# Designing a minibinder against a DUF6455 protein

Target, a DUF6455 domain-containing protein from Paracoccaceae (possibly a single domain of it): MGIFDKFGRRASVMGKMAETVGVDFAEQVARNPAMASTYREAVMRCVHCTHDGACKSWMAKHPQAAHAPDYCRNKDLLERLAGE

Starting design, a 94-residue minibinder: NLKKIFKNIKEARKRIKKTIKEIEKKAKDEELKKIVEELEEKYKELQRISEEAEKYADKDEEKARELLKKALIFILIIDIVLITIKKKYFYFLN

Computed backbone of the complex, before any changes:
């Protein structure tokens, strides 16, 4: 399993959580290149997260939600972006 | 708007290509050489996605934008890998 598989899988999980709360992160970066560092930090929070099983289960039950789960390390970031 | 995104991606592609070449020159162990090969593969894929987006720029703006967003995510993941390599393999070369 290569280094890209590791980061790619966690980026996919983060992207799905963003989508669930109404955030298109790719669009955020497209509109504002300064968001690149914010995106990378968000992915790294997911890489170091131990709640990926709970996160995936929660997203399966909530195709859309106003708030991310309390355990999500990106909750504050994603809810801020969703309100913008 | 699309023109600015295309420009930013072109600049990122040039930076990534330069950085991969720099890492390749310094790659001495087999693990890092394997990672460089993977980087080159991903760079080629990024190039193909970017070139496909260019084909649609004047024909299907929505398709072009969708491809460009895919390319941006690819760039961001490549950058995470590049940062990780710098910390792991070249930290001692400061």
């Amino acid at each position: 399993m290569g280094i890209f598989d590791k980061f790619g899988r966690r980026a996919s999980v983060m992207g799905k959580m963003a989508e669930t709360v109404g955030v298109d992160f790719a669009e955020q970066v497209a509109r504002n290149p300064a968001m690149a560092s914010t995106y990378r930090e968000a992915v790294m929070r997911c890489v170091h997260c131990t709640h990926d099983g709970a996160c995936k289960s929660w997203m399966a039950k909530h195709p859309q939600a106003a708030h991310a789960p309390d355990y999500c390390r990106n909750k504050d970031l994603l809810e801020r972006l969703a309100g913008e | 708007n699309l023109k600015k995104i295309f420009k930013n991606i072109k600049e990122a592609r040039k930076r990534i290509k330069k950085t991969i070449k720099e890492i390749e020159k310094k790659a001495k162990d087999e693990e890092l050489k394997k990672i460089v090969e993977e980087l080159e593969e991903k760079y080629k894929e990024l190039q193909r996605i970017s070139e496909e987006a260019e084909k649609y720029a004047d024909k299907d703006e929505e398709k072009a934008r969708e491809l460009l967003k895919k390319a941006l995510i690819f760039i961001l993941i490549i950058d995470i890998v590049l940062i990780t390599i710098k910390k792991k393999y070249f930290y001692f070369l400061n």

The site is mostly helical. The target's Ile3, Phe4 and Phe7 form a hydrophobic patch that meets the binder's second and third helices. The third helix also lies along the target's Ala26, Val29, Ala30, Ala36 and Tyr39, with acidic Asp24 and Glu27 to one side and Arg40 to the other.

All structures here are modelled, and each verdict on binding comes from computation rather than measurement. Every variant is built on and compared with the template, the best design so far.

## 1. What do tyrosines in place of Arg65 and Thr84 do?

Prediction: Affinity is expected to stay about the same. On the third helix, Tyr65 trades a salt bridge with target Glu27 for a hydrogen bond and rests against target Glu27 and Ala30. Tyr84 keeps contact with target Phe7 and adds Ile3. The extra packing brings no evident net gain, and the template stays.

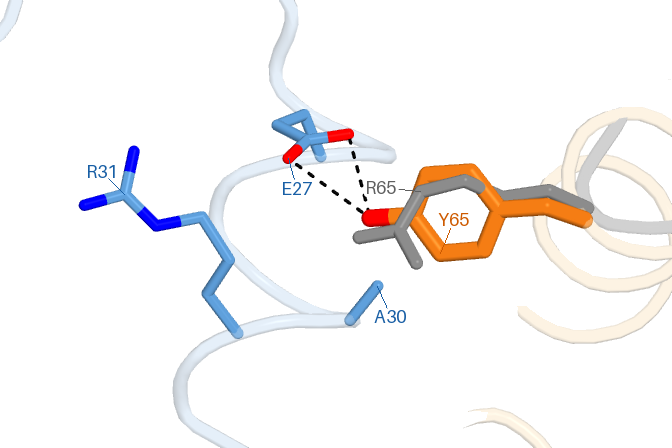
Tyrosine (orange) in place of Arg65 (gray), with target Glu27, Ala30 and Arg31 (blue). Dashes in these pictures mark polar contacts in a single prediction; only those that persist from model to model count as bonds in the text.

## 2. What about arginine in place of Asn8 and threonine in place of Ile20?

Prediction: This variant outperforms the template in silico, and both substitutions are carried forward. On the first helix, Asn8 only grazes target Pro33, whereas Arg8 lies against it and hydrogen-bonds to the backbone of target Val29 and Ala30. Arginine's long reach suits backbone carbonyls. Position 20 makes no lasting contact, so Arg8 is the likelier cause, though it is not tested alone.

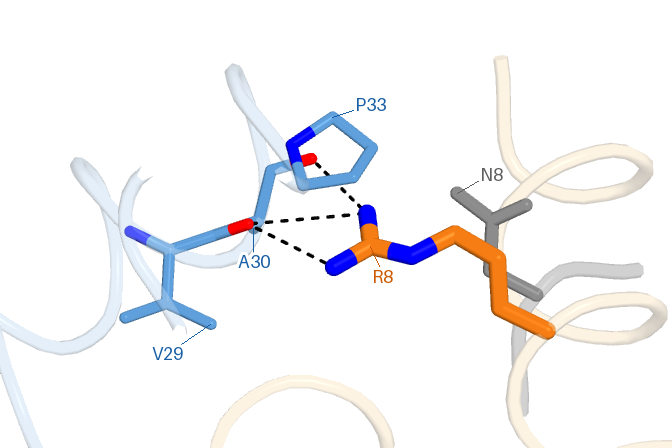
Arginine in place of Asn8, with target Val29, Ala30 and Pro33.

## 3. How do arginine in place of Lys42 and alanine in place of Ile73 fare?

Prediction: Predicted affinity decreases, and both are dropped. On the second helix, Arg42 still meets target Phe4 and adds a salt bridge to Asp5. On the third, Ala73 loses isoleucine's contacts with target Ala26 and Tyr39. The lost packing may outweigh the new charge pair.

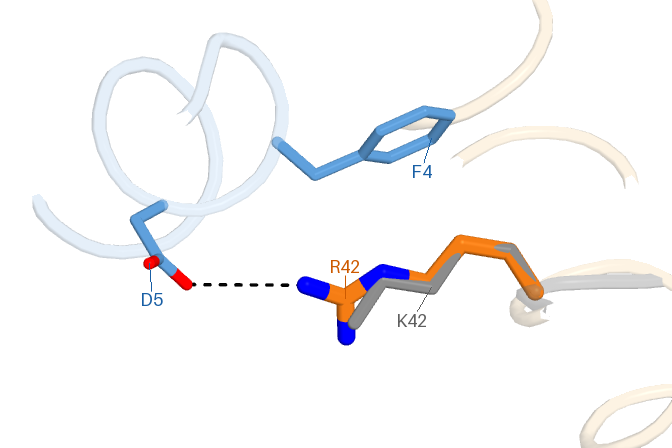
Arginine in place of Lys42, with target Phe4 and Asp5.

## 4. What follows from threonine in place of Leu72 and phenylalanine in place of Leu76?

Prediction: The pair is expected to hurt greatly, so the template stands. Midway along the third helix, Thr72 keeps target Val29 but loses Ala30, while Phe76 meets target Val29, Ala36 and Tyr39 as leucine does. Binder Arg8 loses its hydrogen bond to target Val29. A bulky ring beside a smaller neighbor may shift how the binder sits.

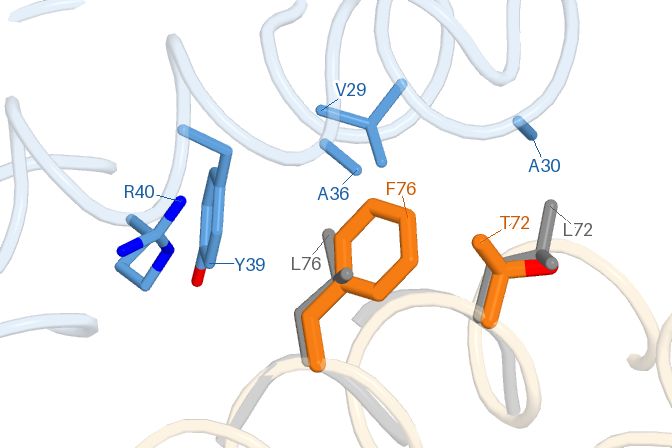
Phenylalanine in place of Leu76 and threonine in place of Leu72, with target Val29, Ala30, Ala36 and Tyr39.

## 5. Do phenylalanine in place of Leu39 and tryptophan in place of Lys42 matter?

Prediction: The variant roughly matches the template in silico and is set aside. Both second-helix rings touch target Phe4, as the original side chains do, and binder Glu38 gains hydrogen bonds to the target backbone at Ile3 and Phe4. Extra aromatic bulk appears tolerated but unrewarded.

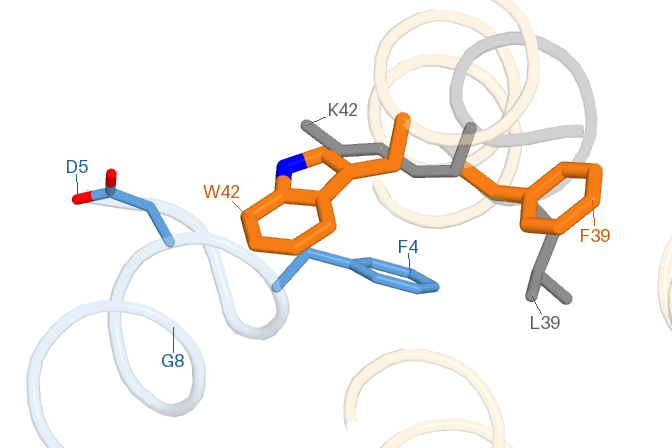
Tryptophan in place of Lys42 and phenylalanine in place of Leu39, with target Phe4, Asp5 and Gly8.

## 6. What do lysine in place of Glu24 and tyrosine in place of Lys55 do?

Prediction: Modelled affinity holds steady, and neither is kept. These positions, on the binder's first and second helices, have no stable contact with the target before or after, which probably explains the result.

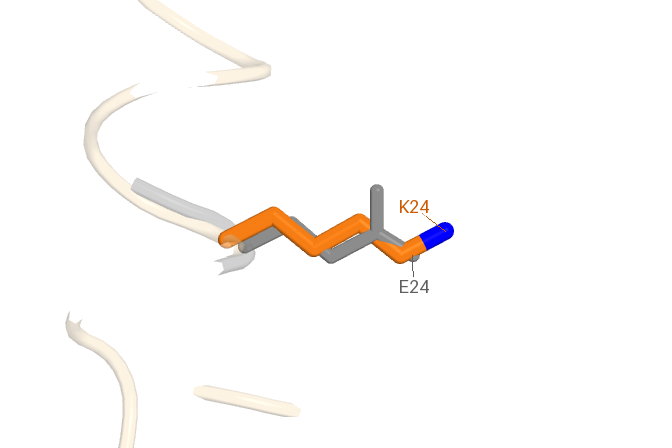
Lysine in place of binder Glu24, with no target residue near enough to draw.

## 7. What about glutamine in place of Leu39 and valine in place of Ile80?

Prediction: Little change is expected, and the template remains. Gln39 gives up leucine's contact with target Phe4. On the third helix, Val80 retains target Phe7 and Arg40 while exchanging Val43 for Met44. Binder Lys42 gains a salt bridge to target Asp5, which may offset the lost packing.

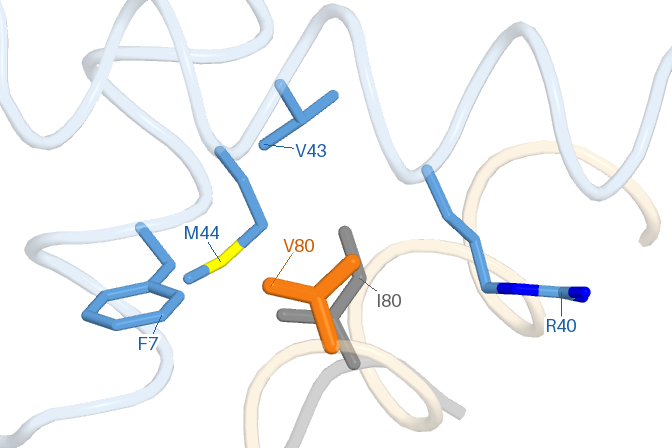
Valine in place of Ile80, with target Phe7, Arg40, Val43 and Met44.

## 8. How do lysine in place of Ile35 and serine in place of Asp79 fare?

Prediction: Computed affinity is about level, so neither is adopted. On the second helix, Lys35 preserves the contact with target Ile3, plausibly through its hydrocarbon stem. On the third, serine only brushes target Arg40, just as aspartate does.

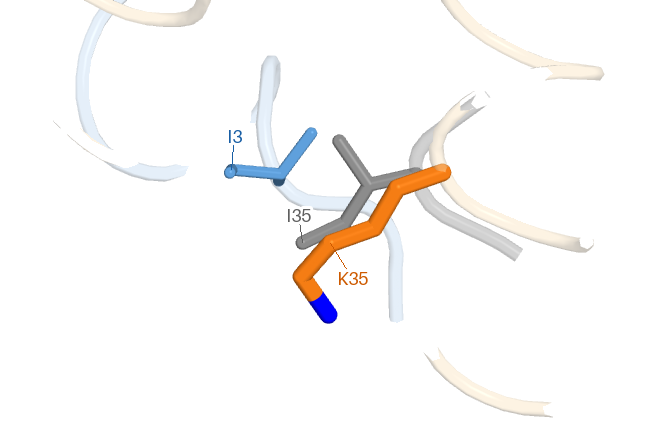
Lysine in place of Ile35, with target Ile3.

## 9. What follows from leucine in place of Ile78 and tryptophan in place of Ile83?

Prediction: The variant performs much like the template in silico and is not retained. On the third helix, Leu78 still meets target Phe4, while Trp83 loses a marginal contact with target Arg40. The second helix sheds packing against target Ile3 and Phe4, but its Glu38 gains hydrogen bonds to their backbone, perhaps in compensation.

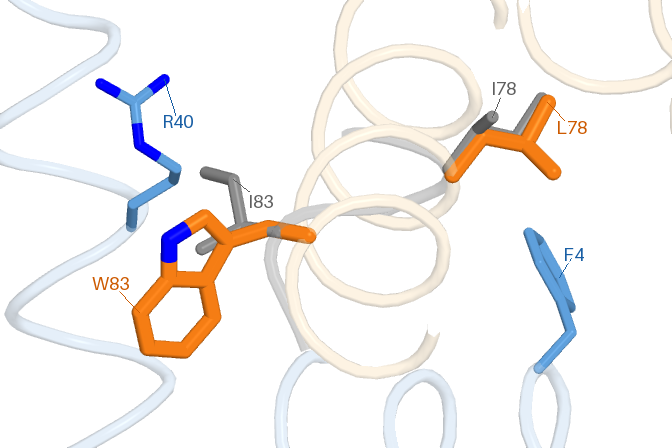
Leucine in place of Ile78 and tryptophan in place of Ile83, with target Phe4 and Arg40.

## 10. Do isoleucine in place of Arg8 and glutamine in place of Ile73 matter?

Prediction: Predicted affinity decreases sharply, and both are discarded. Ile8 still touches target Pro33, but its side chain cannot hydrogen-bond to the backbone of target Val29 and Ala30. Gln73 loses the packing against target Ala26 and Tyr39. Both losses probably contribute, in unknown shares.

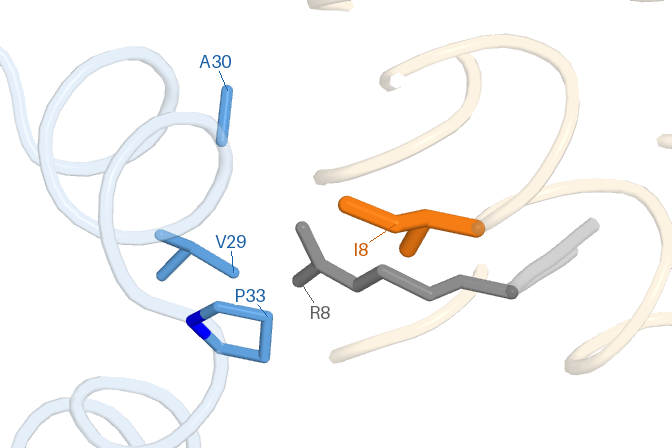
Isoleucine in place of Arg8, with target Val29, Ala30 and Pro33.

## 11. What do tyrosine in place of Arg65 and methionine in place of Ile77 do?

Prediction: The pair is expected neither to help nor to hurt, leaving the template unchanged. Tyr65 again replaces the salt bridge to target Glu27 with a hydrogen bond and packing. Flexible Met77, on the third helix, keeps target Ala11 and also reaches Phe7, without evident benefit.

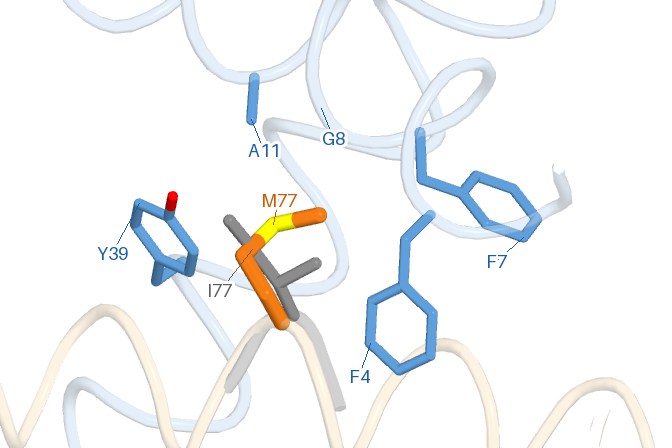
Methionine in place of Ile77, with target Phe4, Phe7, Gly8, Ala11 and Tyr39.

## 12. What about alanine in place of Ile73 and glutamate in place of Asp79?

Prediction: This variant underperforms in silico and is dropped. The longer Glu79 turns a glancing contact with target Arg40 into a salt bridge, but Ala73 loses target Ala26 and scarcely reaches Tyr39. As in variant 3, a new charge pair seems unable to replace isoleucine's packing.

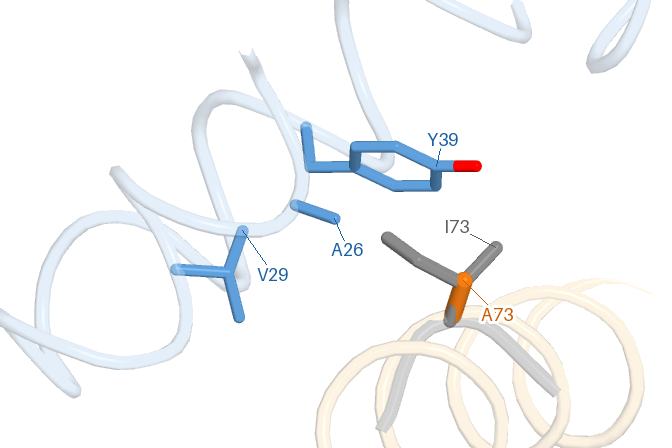
Alanine in place of Ile73, with target Ala26, Val29 and Tyr39.

## 13. How do phenylalanine in place of Ile73 and valine in place of Leu76 fare?

Prediction: They are expected to hurt, and the template stays. Phe73 leaves target Ala26 and Tyr39 for Gly8, Ala11 and Ser12. The shorter Val76 loses target Val29 and Ala36, keeps Tyr39 and gains Arg40. Both replacements are hydrophobic, which suggests that shape matters here too.

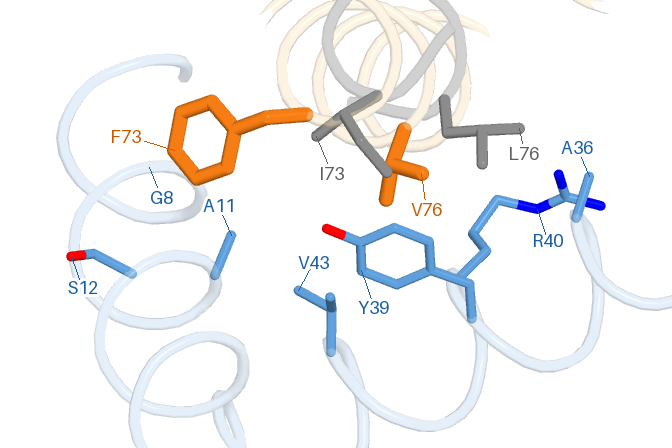
Valine in place of Leu76 and phenylalanine in place of Ile73, with target Gly8, Ala11, Ser12, Ala36, Tyr39 and Arg40.

## 14. What follows from isoleucine in place of Glu38 and tyrosine in place of Lys42?

Prediction: Predicted affinity decreases, so neither is kept. Both positions still touch target Phe4, but binder Ile78 no longer does, and target Ile3 trades binder Ile35 for Thr84. These shifts do not clearly explain the decline.

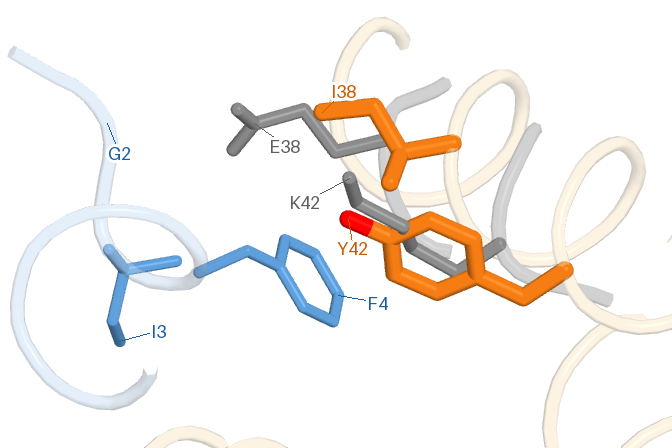
Isoleucine in place of Glu38 and tyrosine in place of Lys42, with target Gly2, Ile3 and Phe4.

## 15. Do lysine in place of Ile5 and glutamate in place of Leu76 matter?

Prediction: Modelled affinity barely moves, and the template stands. On the first helix, Lys5 firms up a faint contact with target Ala30. Glu76 loses target Val29 but keeps Ala36 and Tyr39 and forms a salt bridge with Arg40. Binder Arg65 loses its salt bridge to target Glu27, so gains and losses may cancel.

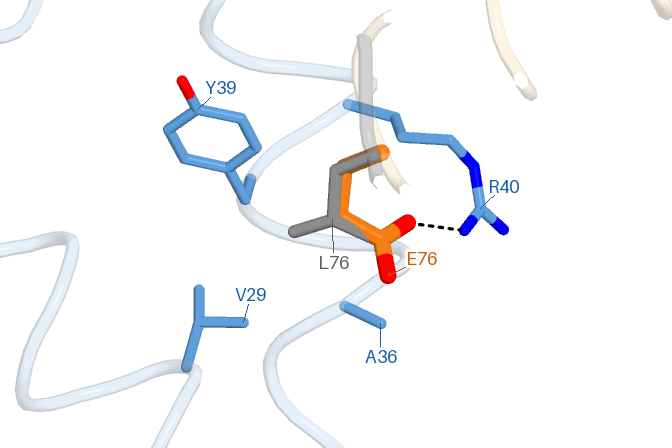
Glutamate in place of Leu76, with target Val29, Ala36, Tyr39 and Arg40.

## 16. What do asparagine in place of Asp58 and glutamine in place of Leu76 do?

Prediction: Predicted affinity increases, and both substitutions enter the template. Gln76 gives up target Val29, still lies against Ala36 and Tyr39, and hydrogen-bonds to Arg40. Binder Ile80 also gains target Met44. Glutamine plausibly suits this border between nonpolar and charged surface. Loop position 58 makes no lasting contact, but removing its charge may also contribute.

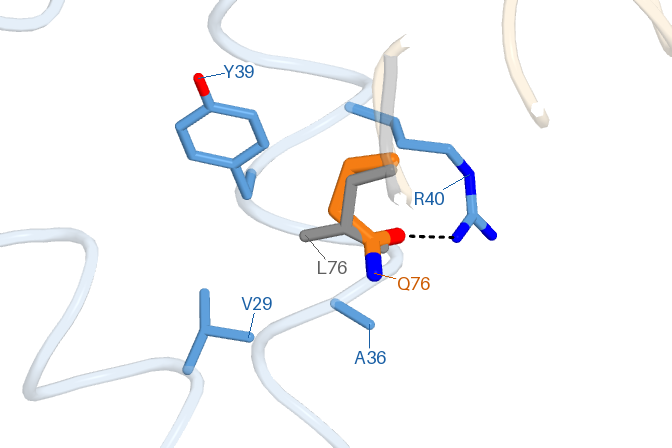
Glutamine in place of Leu76, with target Val29, Ala36, Tyr39 and Arg40.

## 17. How do tyrosine in place of Arg65 and methionine in place of Ile77 fare on this template?

Prediction: The pair is again about neutral in silico and is not adopted. Tyr65 makes the same exchange at target Glu27 as before. Met77 settles against target Phe7 and Ala11, which Ile77 now only skims, but binder Ile80 loses target Met44, possibly offsetting that gain.

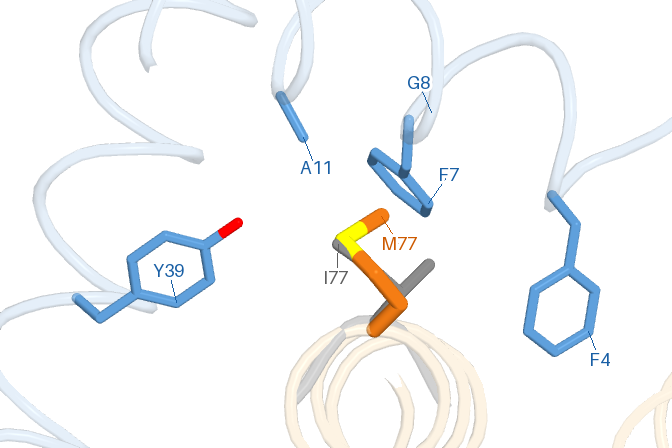
Methionine in place of Ile77, with target Phe4, Phe7, Gly8, Ala11 and Tyr39.

## 18. What about methionine in place of Ile77 and arginine in place of Lys88?

Prediction: No appreciable change in affinity is expected, and the template remains. Met77 again gains firmer contact with target Phe7 and Ala11 while binder Ile80 loses target Met44. Near the end of the third helix, neither lysine nor arginine at position 88 steadily engages the target.

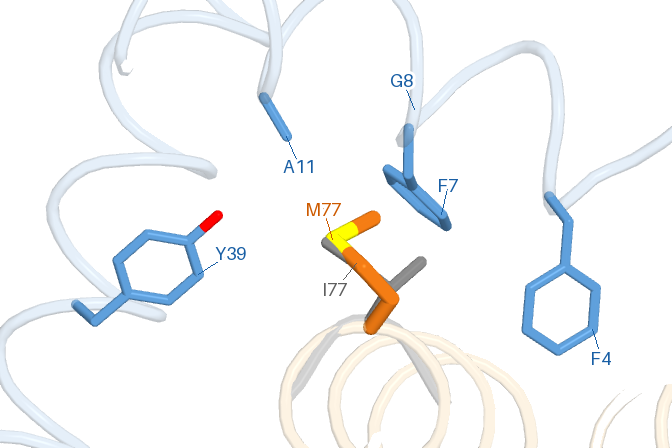
Methionine in place of Ile77, shown with target Phe4, Phe7, Gly8, Ala11 and Tyr39.

## Which design is best overall?

Variant 16 is the best, and it far outperforms the starting design in silico. It carries arginine in place of Asn8, threonine in place of Ile20, asparagine in place of Asp58 and glutamine in place of Leu76. Its interface is predicted with confidence, though real binding is untested.

Final design: NLKKIFKRIKEARKRIKKTTKEIEKKAKDEELKKIVEELEEKYKELQRISEEAEKYANKDEEKARELLKKALIFIQIIDIVLITIKKKYFYFLN

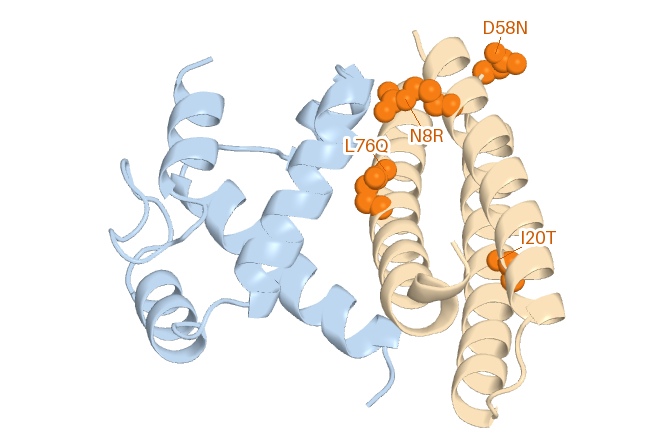
The final complex, with the target in pale blue, the binder in pale orange and side chains that differ from the start as orange spheres.

## What does this target want from a binder?

The predictions favor hydrophobic packing along the third helix, bordered by well-placed hydrogen bonds. Because substitutions come in pairs, each position's role is an inference.

The favored polar residues are arginine at binder position 8, reaching the backbone of target Val29 and Ala30, and glutamine at 76, lying along target Ala36 and Tyr39 while bonding to Arg40. At 73 the predictions favor isoleucine, fitted against target Ala26 and Tyr39. Every variant with alanine, glutamine or phenylalanine there underperforms.

Around these, binder Leu72 covers target Val29 and Ala30, while binder Ile78, Ile80 and Val81 join the second helix over the target's Ile3, Phe4 and Phe7. Binder Lys69 and Arg65 supply positive charge to the target's acidic patch, although tyrosine appears tolerated at 65, and Lys69 and Val81 are never varied.

The predictions most strongly disfavor threonine at 72 with phenylalanine at 76, and isoleucine at 8 with glutamine at 73. Isoleucine at 38 with tyrosine at 42 is also expected to hurt. Larger side chains at 39, 77 and 84 bring no evident gain, and extra salt bridges do not rescue the variants that give up Ile73.